# Replacements in a nanobody against an Azospirillaceae cyclic nucleotide-binding protein

The target was a cyclic nucleotide-binding protein from Azospirillaceae.

Target sequence: MSDVERLFKLHMTPPFDRLRREELSVIARVSREIRWQPGQIIAGPDQPLRHLLIIRQGAVTLVGRPLPPIIGAGALLFEQPLPGPLVADLTQGAAGLTINRGHFFTIVNECPGLLVAFHECAGDMVSPWP

Starting nanobody, numbered sequentially along the chain: QVKLQQSGGGLVQPGGSLRLSCAASESIDSDVYMGWYRQAPGNQRELVATIYDEGHIIYADSVKGRFTISRDNAKNTVYLQMNNLEPGDTAVYYCNLSTFVDGLLDPPYWGQGTQVTVSS

Predicted complex (target, then binder):
């Protein structure tokens, strides 16, 4: 996927729809594509998740329950271990983008409003802890 | 490169039992996930059970209470005890092993698969 395609898809995905083109371009450039097969374990319990995951195909589940498409903001901000394993959807798997911890905090430091948006995503969806 | 050697499959009658084994070719750090997946003809590969060190275990709902996963770190081996087998358990069973990189599991190493057939 090209950087232009990543930019467009990020712009369509809250909270990234709140960002300027320059900010989105940085995120697109530093993100990496990743794919998991159905049922694949993505991250284990009692481990710090040091990535932000942006799921664009399939889903990621925690204890059998599907999570929102933005995962890991809470884990990155609060450095707490996952309460259980993250598993790719048993039928569709999961695919999307990852942003490592260093890039995540660089982006947040450049765009403090994004920190508020990520905090809202972590609190609003289901559990405060992916 | 880690290689996974599977053993223990075969043909069994409904209600019977089998034990699958999967041994890693090298000494494995305890900080890995090992597990079992299965694939029946025409179906996607599905999770059966997975184990992390110290008893973090996940079972698929369809096998819970009948299958038991266990791990012997001294032998670098994961086991799947399958009791009260049903025809729906017929599949090729694959073991796998995954290591962590920054809290994400790398793409797993896979065993070659072993056939389990439950038939009268």

All structures and binding outcomes here were computed predictions, not measurements.

## Trial 1: G103A

Binder G103, in CDR3, only grazed the target's A43, G44, P48 and L49. After G103A, the predicted interface was plausibly less stable than that of the starting design, which remained the running best.

The variant had no reliable pose from which to read contacts. A methyl group may have crowded the target loop, or restricted the CDR3 backbone, without offering a hydrogen bond in return.

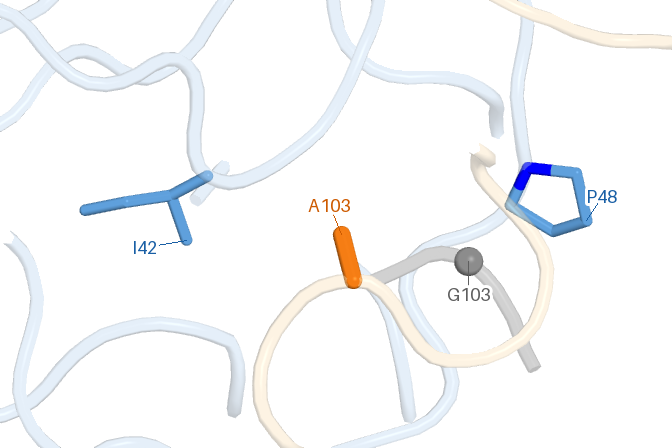
G103A overlaid on the earlier design's pose near target I42 and P48, with the old side chain gray, the new one orange and target residues blue. The close-ups each come from a single predicted structure, whose polar contacts are dashed; only those that persist from model to model count as bonds in the text.

## Trial 2: G103N/D106S/P108Q

Along with G103, this trial replaced CDR3 residues D106, which brushed target Q40, and P108, which rested against it. Relative to the running best, predicted affinity was raised, and all three replacements were carried forward.

N103 hydrogen-bonded to the backbone of target G44 and Q47 and lay against those residues and P48. Q108 hydrogen-bonded to target Q40, while S106 made no lasting contact. Amide side chains suit exposed backbone and other amides because they both donate and accept hydrogen bonds. That may explain the gain, but this trial alone could not divide the credit.

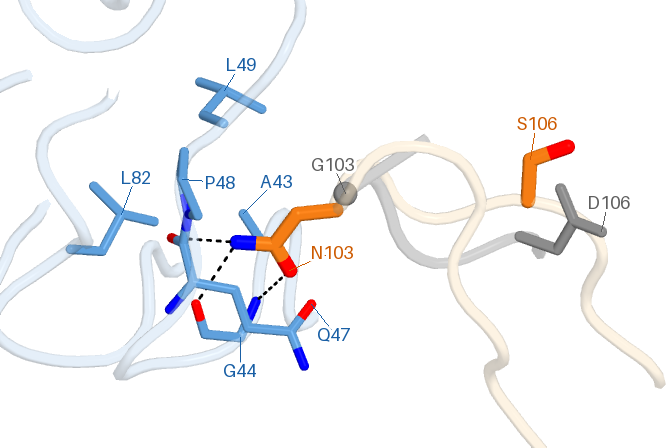
G103N and D106S, shown with target A43, G44, Q47, P48, L49 and L82.

## Trial 3: N103K

Lysine replaced the binder asparagine that bonded to the backbone of target G44 and Q47. Versus the running best, the N103K variant was predicted to be much the weaker binder, and N103 stayed.

No dependable pose emerged. Lysine is long and charged, and probably could not reproduce the close fit of a short amide against this loop.

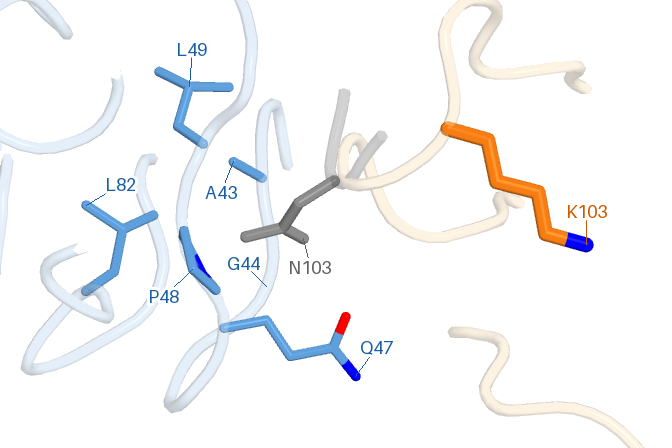
N103K overlaid on the earlier design's pose, with target A43, G44, Q47, P48, L49 and L82.

## Trial 4: Y33F/D102T/L105I

Binder Y33, in CDR1, touched target I41. In CDR3, D102 lay against target R50 and L105 against Q40 and I42, and their backbones hydrogen-bonded to those of R50 and I42, respectively. In the model, the variant engaged the target less strongly than the running best did, and it was set aside.

F33 reached target I41, P45 and P85, but T102 only skimmed H51, and I105 shifted to I34. Both backbone pairings disappeared, as did the bond from N103 to target G44. Threonine and isoleucine branch close to the backbone and may have displaced CDR3, although neither replacement was tested alone.

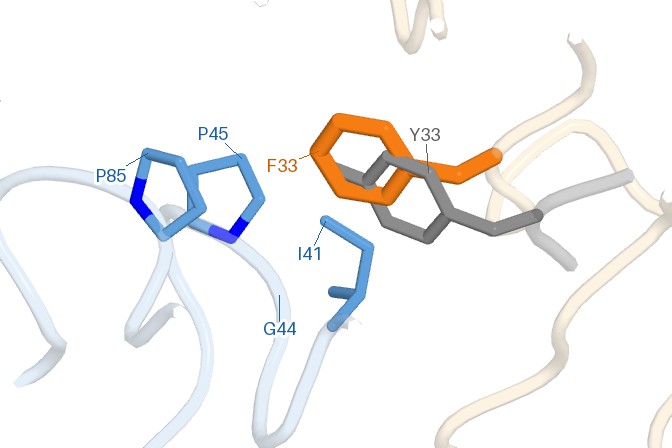
Y33F, shown with target I41, G44, P45 and P85.

## Trial 5: D102W

Here tryptophan replaced binder D102, the neighbor and backbone partner of target R50. The predicted interface after D102W was much less stable, so D102 was retained.

The variant could not be placed with confidence. A large indole may not fit here, and the replacement also removed a negative charge beside an arginine. Size and charge could not be separated as causes.

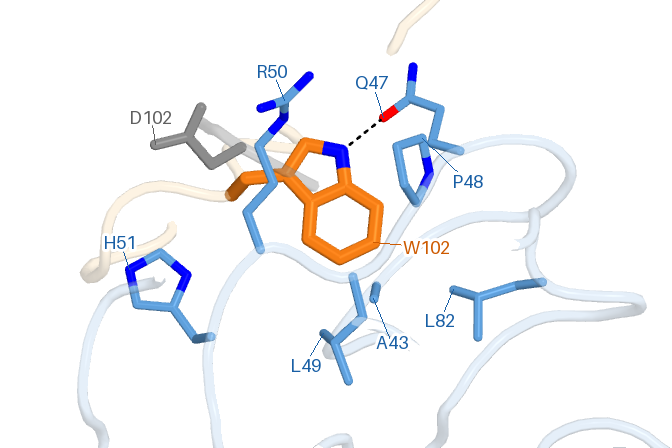
D102W, shown with target A43, Q47, P48, L49, R50, H51 and L82.

## Trial 6: N103G

This replacement returned binder N103, with its bonds to target G44 and Q47, to glycine while keeping S106 and Q108. Predicted affinity was lowered relative to the running best, and asparagine stayed.

G103 made only glancing contacts along the target loop, and binder F100 lost touch with target I41, I42 and A43 while gaining Q47. This reversal isolated a contribution from N103. Of the residues tried there, asparagine probably did best because it combined compact size with hydrogen bonding.

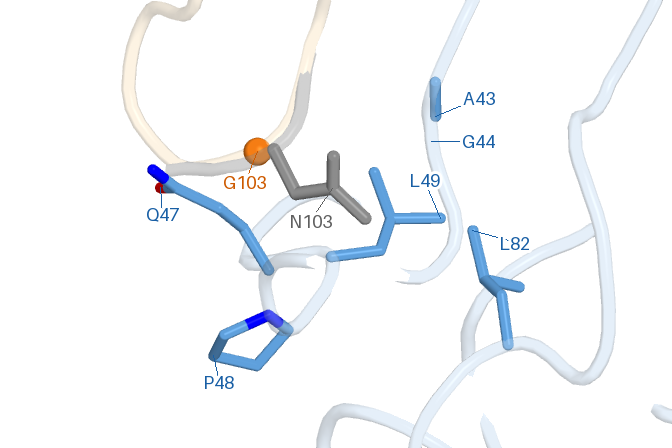
N103G, shown with target A43, G44, Q47, P48, L49 and L82.

## Trial 7: L105A

Binder L105 leaned on target Q40 and I42 and paired with I42 backbone to backbone. Versus the running best, the L105A variant was probably the stronger binder in the model, and it became the new running best.

A105 kept both the backbone bond and the contact with I42. Binder Y37 regained a bond to the target's G39 backbone, N103 added one to the P48 backbone, and Q108 settled against Q40. The position seemed to matter mainly for its backbone, and a smaller side chain may have let its neighbors approach more closely.

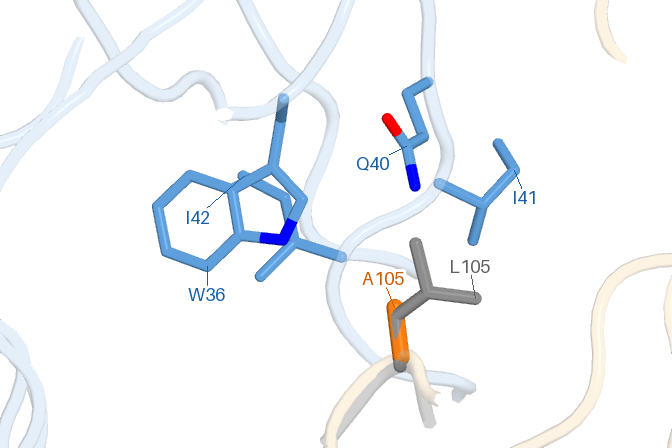
L105A, shown with target W36, Q40, I41 and I42.

## Trial 8: A105P

Proline next replaced binder A105, which touched target I42 and bonded to its backbone. The variant was predicted to engage the target far less strongly than the running best did, and alanine was kept.

There was no trustworthy pose. Proline lacks a backbone NH and restricts the chain's geometry, either of which could have broken the pairing with I42.

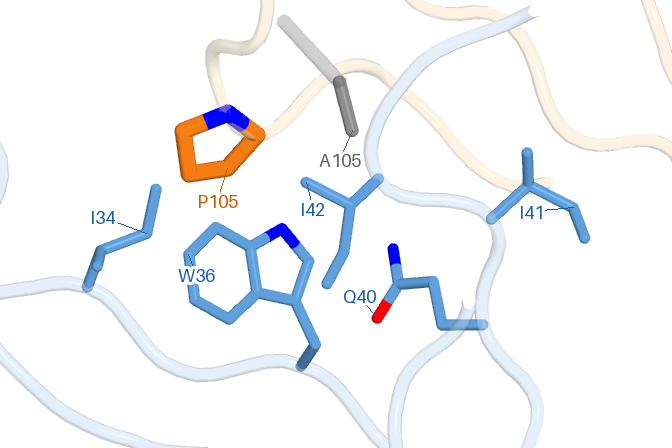
A105P, shown with target I34, W36, Q40, I41 and I42.

## Trial 9: S98Q

Binder S98, near the start of CDR3, had no consistent contact with the target. After S98Q, the computed interface was much more stable, and the replacement was carried forward.

Q98 hydrogen-bonded to target Q40, apparently spanning a gap that serine was too short to cross. Binder Q108 gave up its own bond to Q40, and N103 lost its bond to P48 but gained contact with A43. Framework residue Q44 of the binder also bonded to the target's T91 backbone, so the benefit may have included a wider adjustment of the fit.

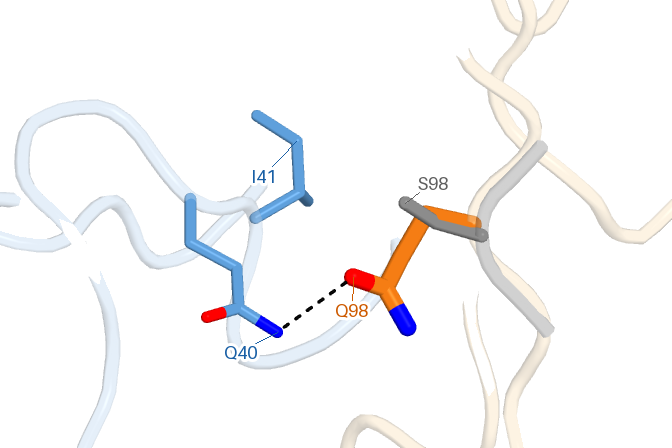
S98Q, shown with target Q40 and I41.

## Trial 10: Y52R/D53S/Q98Y

In the binder's CDR2, Y52 rested on target P45 and D53 had no regular partner, while Q98 in CDR3 bonded to target Q40. Together, the replacements lowered predicted affinity relative to the running best, and none was kept.

The pose shifted. R52 scarcely reached target Q47, S53 remained unengaged, and Y98 lay against I41 and G44 without the Q40 bond. Binder Y33 also lost target I41 and P45. Removing a ring from the proline surface and exchanging an amide for a bulky ring were both plausible causes.

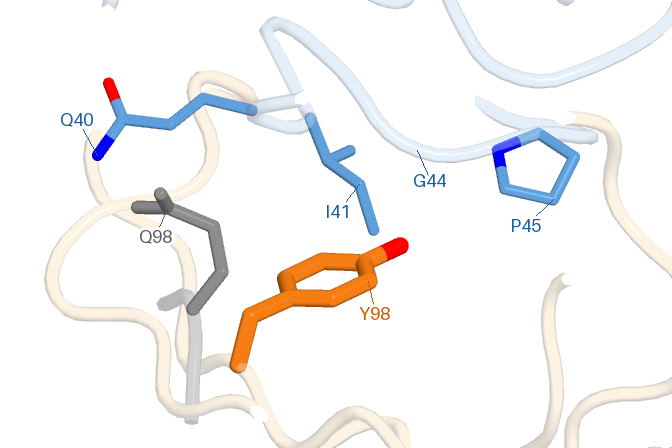
Q98Y, shown with target Q40, I41, G44 and P45.

## Trial 11: Y33F

Binder Y33 by now covered target I41, P45 and P85. Versus the running best, Y33F alone was predicted to give about an equally good binder, and tyrosine stayed.

F33 covered the same nonpolar patch, suggesting that the ring did the work and the hydroxyl was dispensable. This also pointed toward the CDR3 replacements as the source of the loss in trial 4, although the background had since changed.

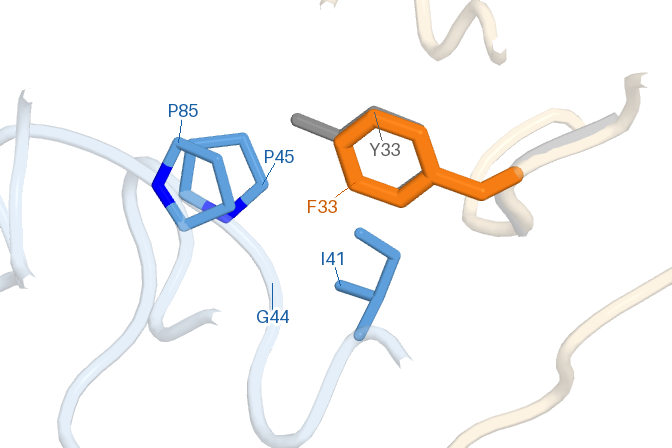
Y33F, shown with target I41, G44, P45 and P85.

## Trial 12: D29S/D31N/H56Y

In the binder's CDR1, D29 had no steady partner and D31 hydrogen-bonded to target Q47, while H56 in CDR2 touched target P45. The modelled variant engaged the target about as strongly as the running best did and was not adopted.

S29 stayed out of contact and N31 kept the Q47 bond. Y56 spread over target P45, D46, G84 and P85, bonding to D46 and the P83 backbone. However, binder Q44 lost target P38 and T91, and binder Y37 no longer lay against G39. Gains in one region may have been offset in another.

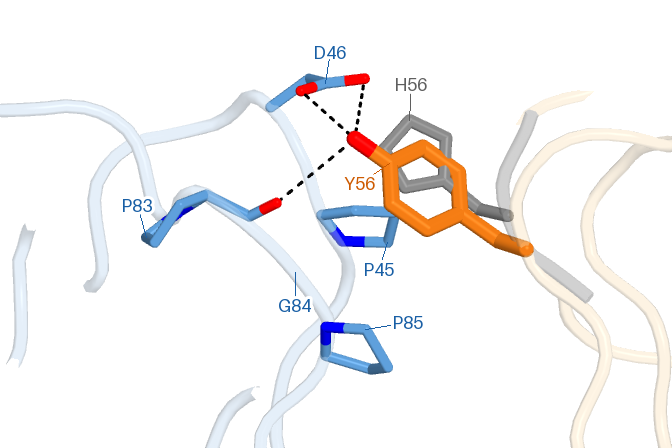
H56Y, shown with target P45, D46, P83, G84 and P85.

## Trial 13: D31S/Y52I/Q98N

Binder D31 bonded to target Q47, Y52 touched target P45, and Q98 bonded to target Q40. With all three replaced, the predicted interface was plausibly less stable, and the running best was unchanged.

S31 lost its contact, I52 met target I41, P45 and P85, and N98 still bonded to Q40. Binder Y33 lost P45 and P85, and binder Y37 moved its bond from the target's G39 backbone to that of P38. The shorter amide may have pulled the binder out of position, or isoleucine may have displaced Y33, but no single cause was isolated.

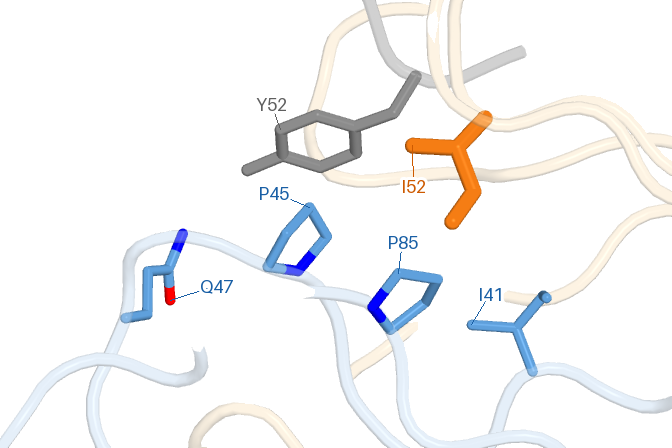
Y52I, shown with target I41, P45, Q47 and P85.

## Trial 14: D31N

This replacement removed the charge from binder D31, the hydrogen-bond partner of target Q47. Predicted affinity was neither clearly raised nor lowered relative to the running best, so D31 remained.

N31 preserved the bond. Glutamine can pair with either a carboxylate or an amide, so the charge was probably unnecessary.

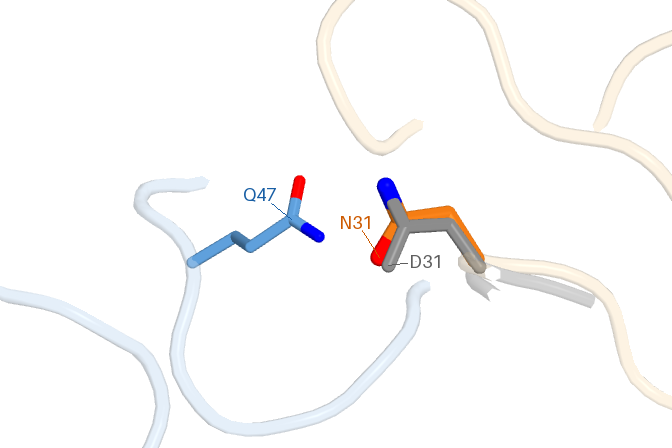
D31N, shown with target Q47.

## Trial 15: D53R

Arginine replaced binder D53, which made no sustained target contact. The variant was probably about as good a binder as the running best, according to the prediction, and was not carried forward.

R53 only brushed target D46. Opposite charges can attract, but these apparently never formed a close pair.

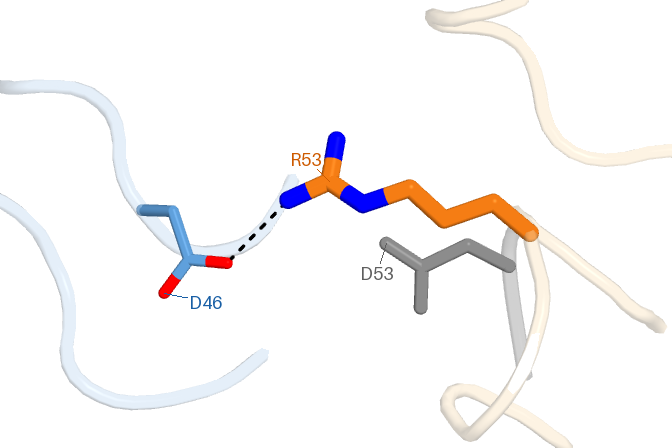
D53R, shown with target D46.

## Trial 16: D31T

Threonine took the place of binder D31, which bonded to target Q47. The variant was expected to engage the target about as strongly as the running best did, and aspartate stayed.

T31 merely grazed Q47, so even the hydrogen bond appeared dispensable. That made D31S a less likely explanation for the loss in trial 13.

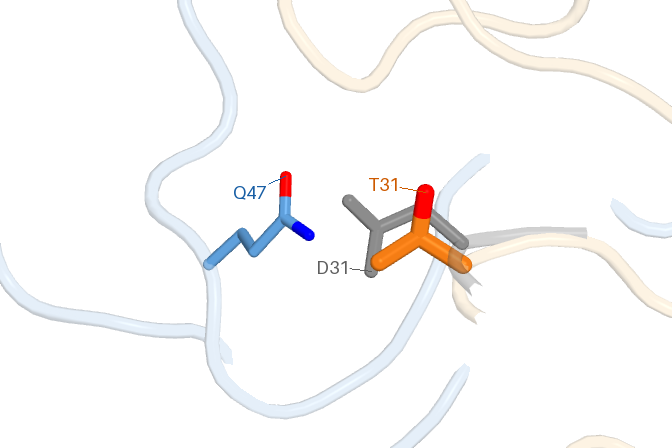
D31T, shown with target Q47.

## Trial 17: Q108S

Binder Q108 hydrogen-bonded to target Q37 and lay against Q40. After Q108S, the predicted interface was plausibly as stable as before, and glutamine was retained.

S108 had no persistent contact. With binder Q98 present to engage target Q40, position 108 seemed to contribute little.

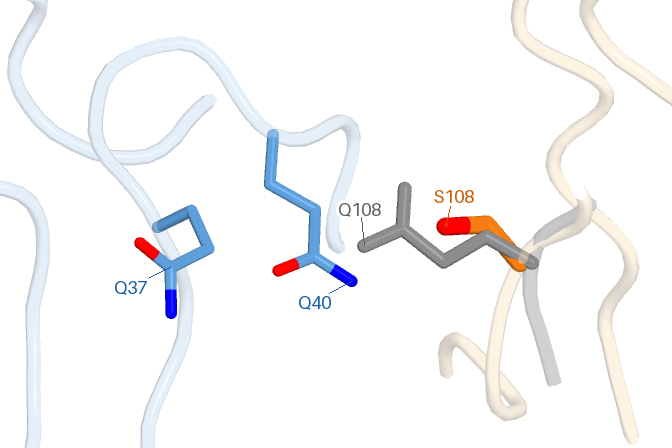
Q108S, shown with target Q37 and Q40.

## The final design

The overall best was the trial 9 design, S98Q/G103N/L105A/D106S/P108Q. It had a confidently modelled interface and was predicted to bind far better than the starting nanobody.

Final sequence: QVKLQQSGGGLVQPGGSLRLSCAASESIDSDVYMGWYRQAPGNQRELVATIYDEGHIIYADSVKGRFTISRDNAKNTVYLQMNNLEPGDTAVYYCNLQTFVDNLASPQYWGQGTQVTVSS

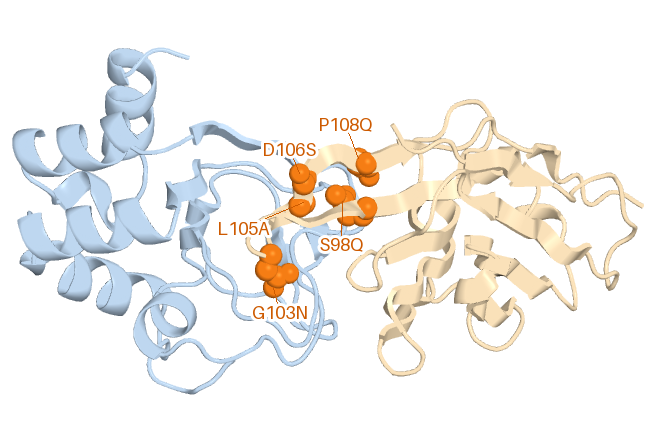
The whole final complex, with the target pale blue, the binder pale orange and side chains that differ from the start as orange spheres.

## What this target wants from a binder

The predictions favored a CDR3 fitted closely along the target loop from Q40 to R50. The best-supported binder choices were glutamine at 98 to reach target Q40, asparagine at 103 to bond with the G44 and Q47 backbone, and a small alanine at 105 whose backbone paired with I42.

Around these, binder Y33 covered target I41, P45 and P85, where phenylalanine served equally well. The best design also kept Y52 against target P45 and D102 beside R50. Binder F100 lay along target I41 to G44, L104 met L49 and H51, and framework Y37 and Q44 bonded to target backbone, although these four were never varied. Binder positions 31, 53 and 108 tolerated the single replacements tried.

The predictions argued most strongly against tryptophan at binder position 102, lysine at 103 and proline at 105, and also disfavored alanine or glycine at 103. Combinations that changed Y52 and Q98 together, or put branched residues at 102 and 105, fared worse too. Overall, the models favored side chains of the right length that preserved backbone hydrogen bonds, while extra contacts alone did not ensure a gain.